# A nanobody against a putative Fis-like DNA-binding protein

The target, a putative Fis-like DNA-binding protein from bacteria: MSRAEILLQSPAANDESMEGGSHPQHSGQGQSLRDSVTVAVGNYLEELDGQMPTDVYQMVLAQLEAPLLEQIMAYTRNNQTKASIMLGLNRGTLRKKLKQYNLLDADA

The starting nanobody, numbered sequentially rather than by an antibody scheme: QVQLQESGGGLVQPGGSLRLSCAASGTILKLSHLGWYRQAPGKERELVASISGGSNIKYAESVEGRFTISRDNVKNTLYLQMNSLKPEDTAMYYCRDIFFNSWGQGTQVTVSS

Computed backbone of the complex, before any changes:
């Protein structure tokens, strides 16, 4: 092993990239959706430092609703009727949410 | 994936003005909590101004009355109007989506004669 100690001194491997703040904890190790939301909201609240947001409910809800709708619409091949049934939403409600998140295709 | 791109920095004389812009993609600004931060050489990054989705705004005491944060939800762009600039405002300015902890690359503001 000519330069074995060099493998321990790789600049990129000094784990400073794991410092908080830059990278969300998004691993494939089976972290539950509940845990992910808990961590994300907890981190957000710690960063407020005297700020007073008044839209936290809608801000956090949007982070869940948008990807949920994207995945269900993709699964149903943009069939809003099937998507509404799967989601348990009436079609008018689904259409409003799709518009809110800029996910509405022309006339489905 | 949220992407943020700052622009509008530069060199300006004391008392002058600049307007910073932060173009956002991958997020909807009216549903986001956004902020401008700055970092002067040898100092920690600090909050300058923030705006929530409910349009609640906070300013650092050192800039209140001189700086104005705003957003354009149609252009999906965050702004910082900086007036009455002082040498101590010299810093790298960063746009941040606070919930996602996403940062732009920064734009340099230098206030000197």
């Amino acid at each position: 092993m000519s330069r074995a100690e060099i493998l321990l001194q790789s600049p990129a491997a000094n784990d400073e990239s794991m410092e908080g703040g830059s990278h969300p904890q998004h691993s494939g190790q089976g972290q539950s959706l509940r845990d992910s939301v808990t961590v994300a909201v907890g981190n957000y609240l710690e960063e407020l430092d005297g700020q007073m947001p008044t839209d936290v409910y809608q801000m956090v809800l949007a982070q869940l609703e948008a990807p949920l709708l994207e995945q269900i619409m993709a699964y149903t091949r943009n069939n809003q009727t099937k998507a509404s049934i799967m989601l348990g939403l009436n079609r008018g409600t689904l259409r409003k949410k799709l518009k809110q998140y800029n996910l509405l295709d022309a006339d489905a | 994936q949220v992407q943020l791109q700052e622009s509008g920095g530069g060199l300006v004389q004391p008392g002058g003005s600049l307007r910073l812009s932060c173009a956002a993609s991958g997020t909807i600004l009216k549903l986001s909590h956004l902020g401008w931060y700055r970092q002067a050489p040898g100092k920690e990054r600090e909050l300058v101004a923030s705006i929530s989705g409910g349009s609640n705004i906070k300013y650092a005491e050192s800039v209140e009355g001189r700086f104005t944060i705003s957003r354009d939800n149609v252009k999906n762009t965050l702004y910082l109007q900086m007036n009455s600039l002082k040498p101590e405002d010299t810093a790298m300015y960063y746009c941040r989506d606070i919930f996602f902890n996403s940062w732009g690359q920064g734009t340099q503001v230098t206030v000197s004669s």

Every structure and outcome here comes from computational prediction, not from an experiment.

## CDR3 and CDR2 at the interface

The first mutant has asparagine in place of the binder's Phe99, a CDR3 residue whose ring lies against target Ala40, Val41, Tyr44, Met59, Val60 and Gln63. Following this mutation, predicted binding is reduced. The mutant cannot be placed reliably on the target, so its contacts are unknown. A small polar amide is probably a poor cover for this largely nonpolar helical patch. The starting design remains the template, the best design so far, from which each mutant is made and against which it is judged.

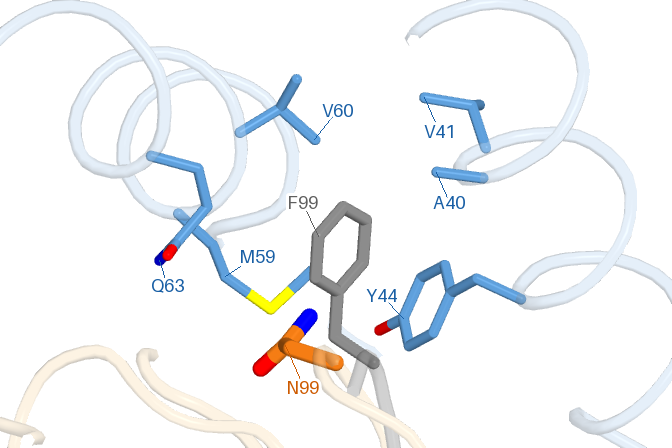
Asparagine (orange) in place of Phe99 (gray), overlaid on the template's pose, with target residues including Tyr44, Met59 and Val60 in blue. These views use one predicted model apiece and draw its polar contacts as dashes; the discussion ignores those that don't recur across predictions.

In CDR2, alanine replaces Ser50, which hydrogen-bonds to target Gln51. With alanine in place, computed binding stays about level. The methyl group only grazes Gln51, so the lost hydrogen bond appears to be worth little, perhaps because binder His33 also bonds to that glutamine. The template keeps its serine.

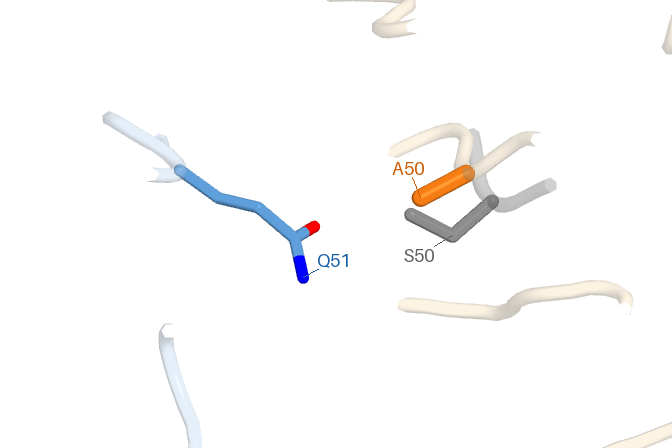
Alanine in place of Ser50, beside target Gln51.

Next comes tyrosine in place of Phe99, adding a hydroxyl to the ring that covers the helical patch. Applied to this binder, the mutation is predicted to be detrimental to binding. No dependable model of the complex emerges. The hydroxyl may lack room, or may be buried without a partner to replace the water it gives up.

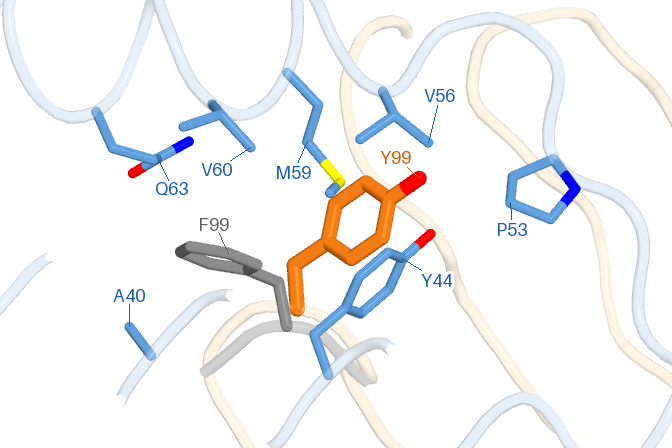
Tyrosine in place of Phe99, overlaid on the template's pose near target Ala40, Tyr44, Met59 and Val60.

## CDR2 along the target's loop

Binder Lys58 rests against Gly50 and Gln51 in a loop of the target, and this mutant carries tyrosine there. Following the mutation, predicted binding is enhanced. Tyr58 lies against Gln51, with no new partner to explain the gain. A flat, rigid ring plausibly suits the glutamine better than a flexible, charged chain does. This mutant becomes the template.

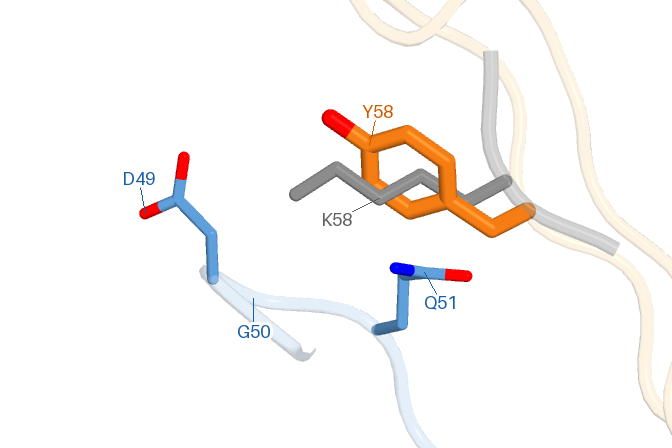
Tyrosine in place of Lys58, near target Asp49, Gly50 and Gln51.

In the new template, binder Ser52 touches target Pro53 and hydrogen-bonds to Thr54, including its backbone. The mutation is tyrosine in place of Ser52. With the ring in place, computed binding falls. The mutant's position on the target is uncertain, but a bulky ring probably cannot reproduce serine's close bonds to the loop.

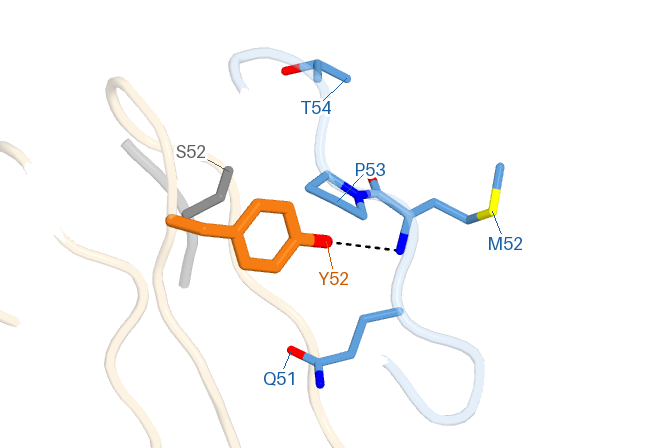
Tyrosine in place of Ser52, beside target Met52, Pro53 and Thr54.

Glutamate in place of the same serine puts a negative charge by target Pro53 and Thr54. This mutation is predicted to be roughly neutral for binding. Glu52 preserves the Pro53 contact and the bonds to Thr54, and reaches target Asp55, touching it and bonding to its backbone. However, this brings like charges together. Binder His33 also loses its packing against Gln51 and Pro53, and binder Asn56 its contact with Thr54. Gains and losses seem to cancel, and Ser52 stays.

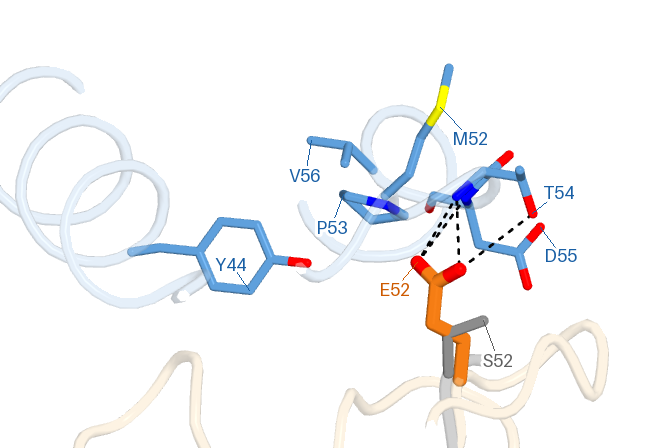
Glutamate in place of Ser52, with the template overlaid on the mutant's pose, near target Pro53, Thr54 and Asp55.

Now alanine replaces binder Tyr58, the ring lying against target Gln51. Following this mutation, modelled binding is reduced. No trustworthy pose is found, though a methyl group is presumably too short to supply the surface that the ring offers.

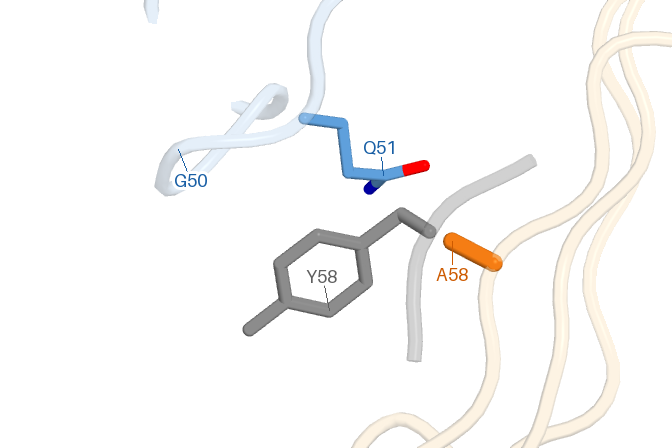
Alanine in place of Tyr58, near target Gly50 and Gln51.

## Side chains facing target Tyr44 and Gln51

Back in CDR3, isoleucine takes the place of Phe99, which spans the patch around target Tyr44 and Met59. With isoleucine in place, predicted binding falls, and the complex cannot be modelled with confidence. Isoleucine is hydrophobic but shorter and branched near the backbone, which suggests that the patch selects for shape as well as nonpolar character.

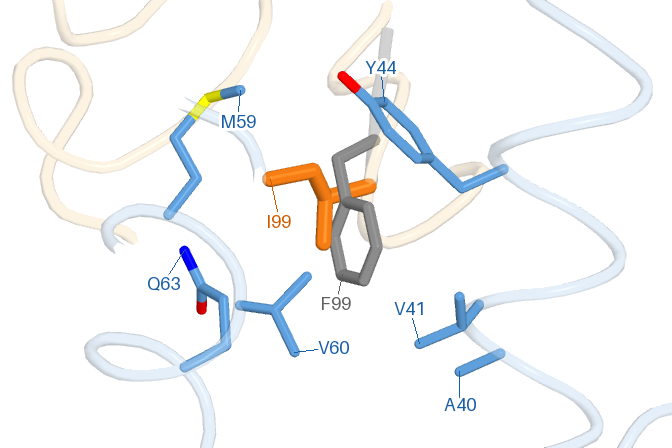
Isoleucine in place of Phe99, among target Ala40, Val41, Tyr44, Met59, Val60 and Gln63.

Leucine in place of binder Tyr58 exchanges the ring on target Gln51 for a sizeable aliphatic group. Applied to the template, this mutation is predicted to be detrimental to binding. Its contacts remain unresolved. Since lysine, alanine and leucine all trail tyrosine, the flat face or the hydroxyl may matter here, though these mutants cannot separate the two.

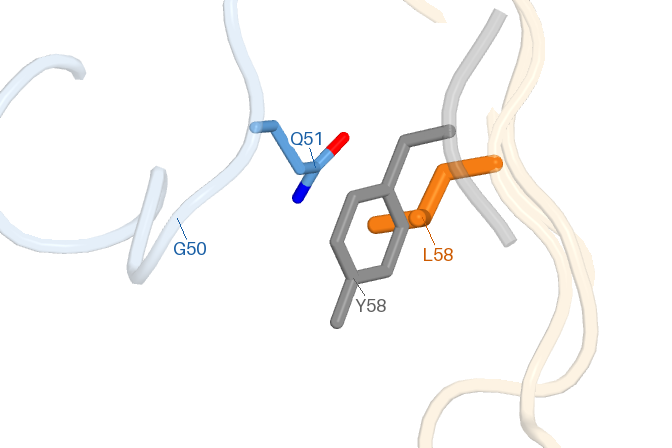
Leucine in place of Tyr58, near target Gly50 and Gln51.

Ile98 of CDR3 leans on target Tyr44, and the next mutant has glycine instead. Following this mutation, computed binding is reduced, with no reliable pose to inspect. Glycine removes the side chain and makes the backbone more flexible, so the cost could come from lost packing or from a looser loop beside Phe99.

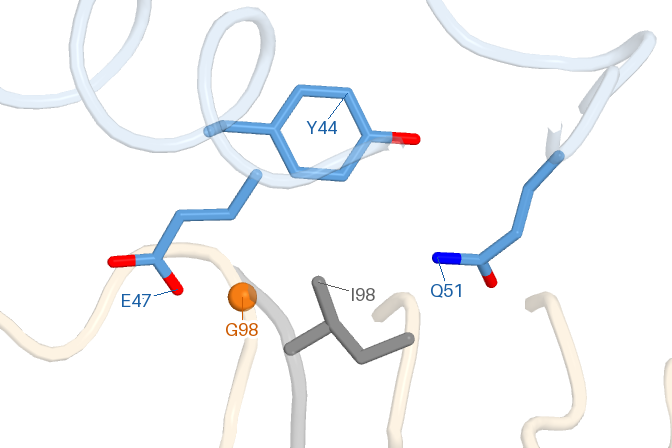
Glycine in place of Ile98, near target Tyr44, Glu47 and Gln51.

## The Gln51 to Thr54 loop and the adjoining helices

Arginine replaces binder Ser52, the residue that touches target Pro53 and bonds to Thr54. With arginine in place, predicted binding falls sharply. The model gives no convincing placement. Length alone is an unlikely cause, since glutamate is tolerated, and nearby target Asp55 might have been expected to welcome a positive charge. One inference is that this position must accept a hydrogen bond from the loop backbone, which serine and glutamate can do and arginine's side chain cannot.

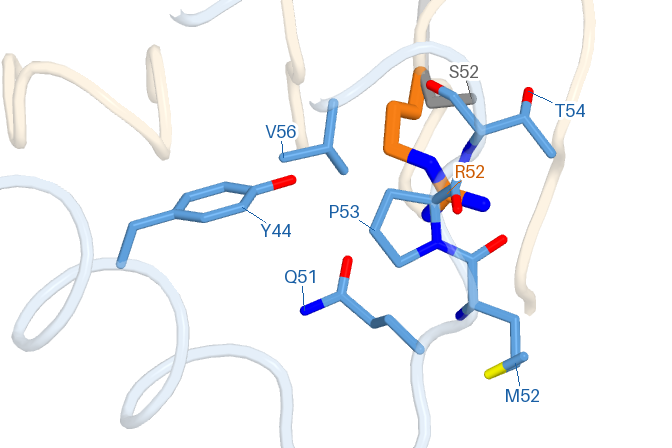
Arginine in place of Ser52, overlaid on the template's pose near target Met52, Pro53 and Thr54.

Asn56 in CDR2 hydrogen-bonds to the backbone of target Met52 and touches Thr54. Leucine in place of Asn56 is predicted to be detrimental to binding. The resulting pose is too uncertain to read. Leucine is close to asparagine in size but has no polar group, so it probably leaves the Met52 backbone without its partner.

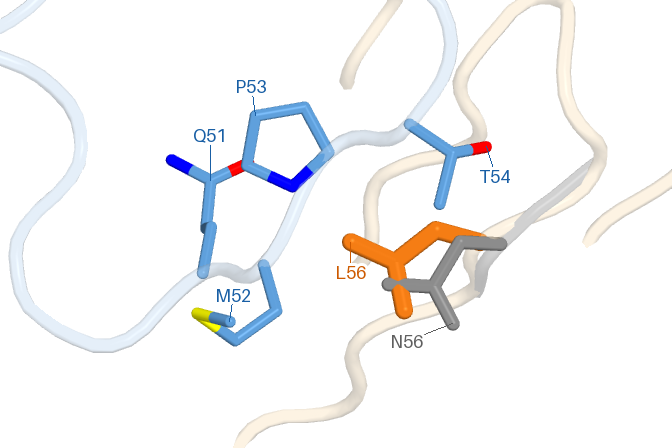
Leucine in place of Asn56, overlaid on the template's pose near target Met52, Pro53 and Thr54.

Tyrosine in place of Phe99 returns, now in a binder carrying Tyr58, where the phenylalanine covers the same helical patch. Following this mutation, predicted binding is again reduced, and the pose is again unreliable. The same result in both backgrounds supports the idea that the patch does not accommodate the hydroxyl.

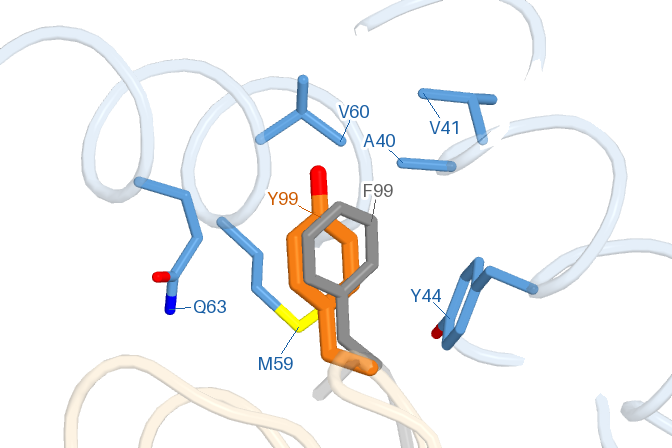
Tyrosine in place of Phe99, among target Ala40, Val41, Tyr44, Met59, Val60 and Gln63.

Aspartate replaces binder Ser50, the hydrogen-bond partner of target Gln51. With aspartate in place, computed binding falls steeply, and no credible complex is obtained. Because alanine is tolerated, losing serine's bond is unlikely to be the cause. More probably, a larger, charged group is costly to bury beside Gln51.

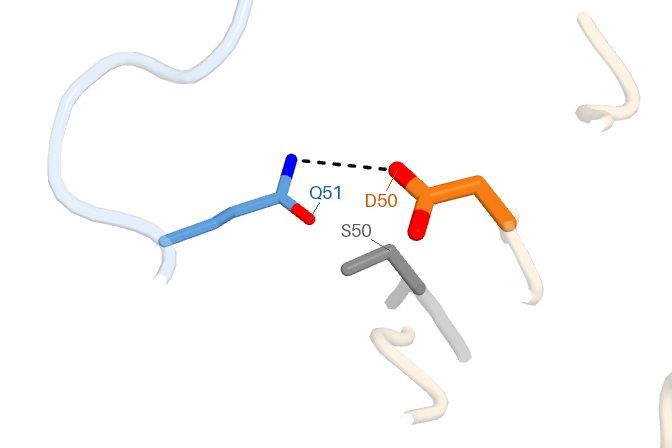
Aspartate in place of Ser50, beside target Gln51.

The next mutant has serine in place of binder Asn56, which bonds to the target's Met52 backbone and touches Thr54. Applied to the template, the mutation is predicted to be beneficial for binding. Ser56 keeps both interactions and also meets Pro53. A shorter polar side chain may let the two loops settle closer while retaining the bond that leucine cannot make. This mutant, with Ser56 and Tyr58, becomes the template.

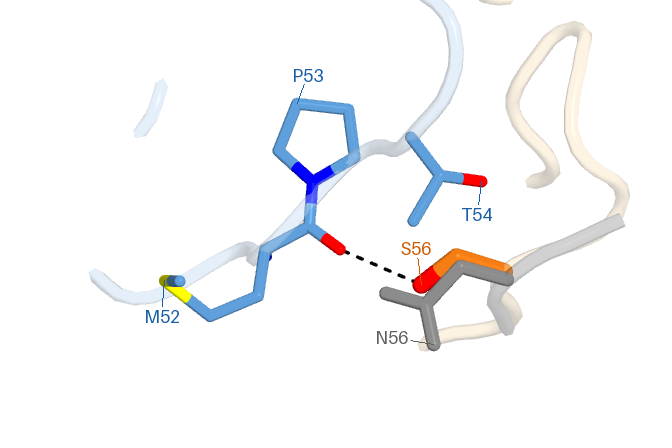
Serine in place of Asn56, beside target Met52, Pro53 and Thr54.

## The target helix bearing Met59 and Gln63

Phe100 of CDR3 sits against target Gln63, and here leucine replaces it. Following this mutation, predicted binding is greatly enhanced. Leu100 still touches Gln63, while over in CDR2, Tyr58 gains a contact with target Gly50. The smaller side chain may let the whole binder seat slightly differently, but the contacts do not account for so large a gain. Leu100 is carried into the template.

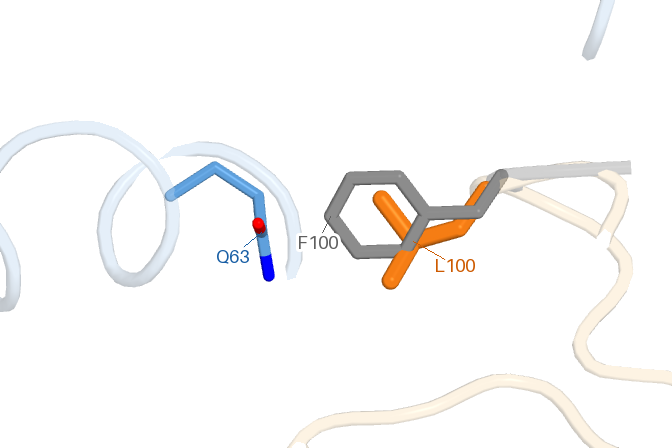
Leucine in place of Phe100, beside target Gln63.

In CDR1, arginine replaces Ser32, which only brushes target Met59. With arginine in place, modelled binding falls. Arg32 makes the same marginal contact, so the cause is not evident from the interface. The long, charged side chain finds no new partner, and Ser32 stays.

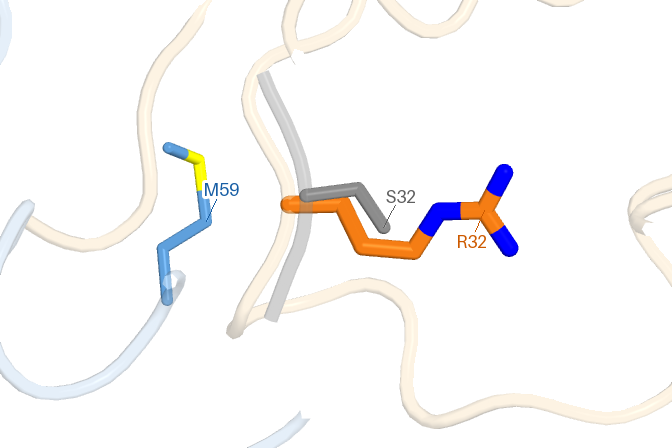
Arginine in place of Ser32, near target Met59.

Valine in place of Phe99 puts a small branched side chain where the ring covers the helical patch. This mutation is predicted to be strongly detrimental to binding. Val99 still touches target Tyr44, Met59 and Gln63, but no longer reaches Ala40, Val41 or Val60. Elsewhere, binder Ser52 and Gly54 lose hydrogen bonds to target Thr54. Binder Ile28 gains a contact with target Asn102, and the backbones of binder Leu31 and Gly54 bond to target Gln63 and Asp55, respectively. The binder appears to shift, and the new contacts seem not to compensate for the underfilled patch.

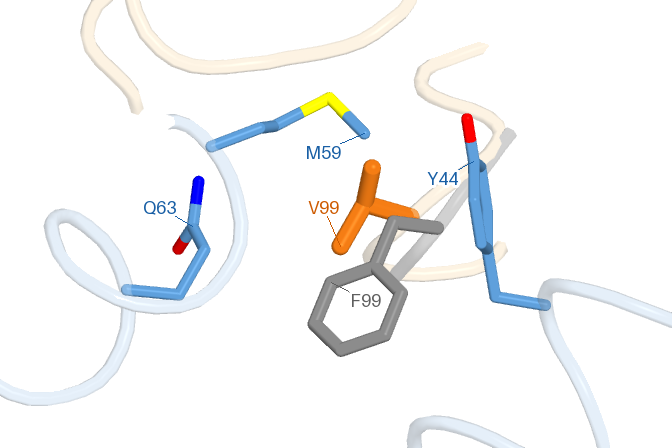
Valine in place of Phe99, with the template overlaid on the mutant's pose, near target Tyr44, Met59 and Gln63.

## What this target wants from a binder

The best design carries Ser56, Tyr58 and Leu100. It has a confidently modelled interface and is predicted to bind far better than the starting nanobody.

Its sequence: QVQLQESGGGLVQPGGSLRLSCAASGTILKLSHLGWYRQAPGKERELVASISGGSSIYYAESVEGRFTISRDNVKNTLYLQMNSLKPEDTAMYYCRDIFLNSWGQGTQVTVSS

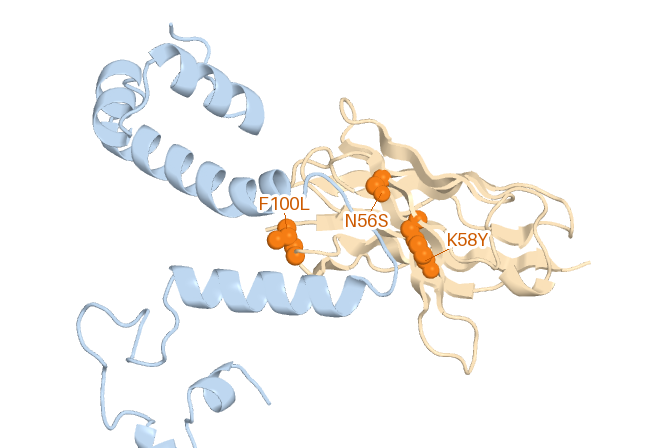
The final complex, with the target pale blue, the binder pale orange and the side chains that differ from the start as orange spheres.

On the target's helices, the predictions favor phenylalanine at binder position 99, broad enough to cover the patch from Ala40 to Val60 and free of polar groups. Beside it they favor isoleucine over glycine at 98, against target Tyr44, and leucine over phenylalanine at 100, against target Gln63.

Along the target's loop, they favor tyrosine at binder position 58 against Gln51, a short hydrogen-bonding side chain at 56 for the Met52 backbone, and a small uncharged residue at 50. At 52, serine bonds well to target Thr54, and glutamate serves about equally.

Other binder contacts persist but are untested by mutation: Ile28 and Leu31 against target Tyr101, His33 bonded to Tyr44 and Gln51, framework Leu47 against Gln51, and the salt bridge from Arg96 to Glu47.

The predictions argue against smaller or more polar residues at binder position 99, alanine or leucine at 58, leucine at 56, tyrosine at 52 and arginine at 32. The heaviest computed penalties come from valine at 99, aspartate at 50 and arginine at 52.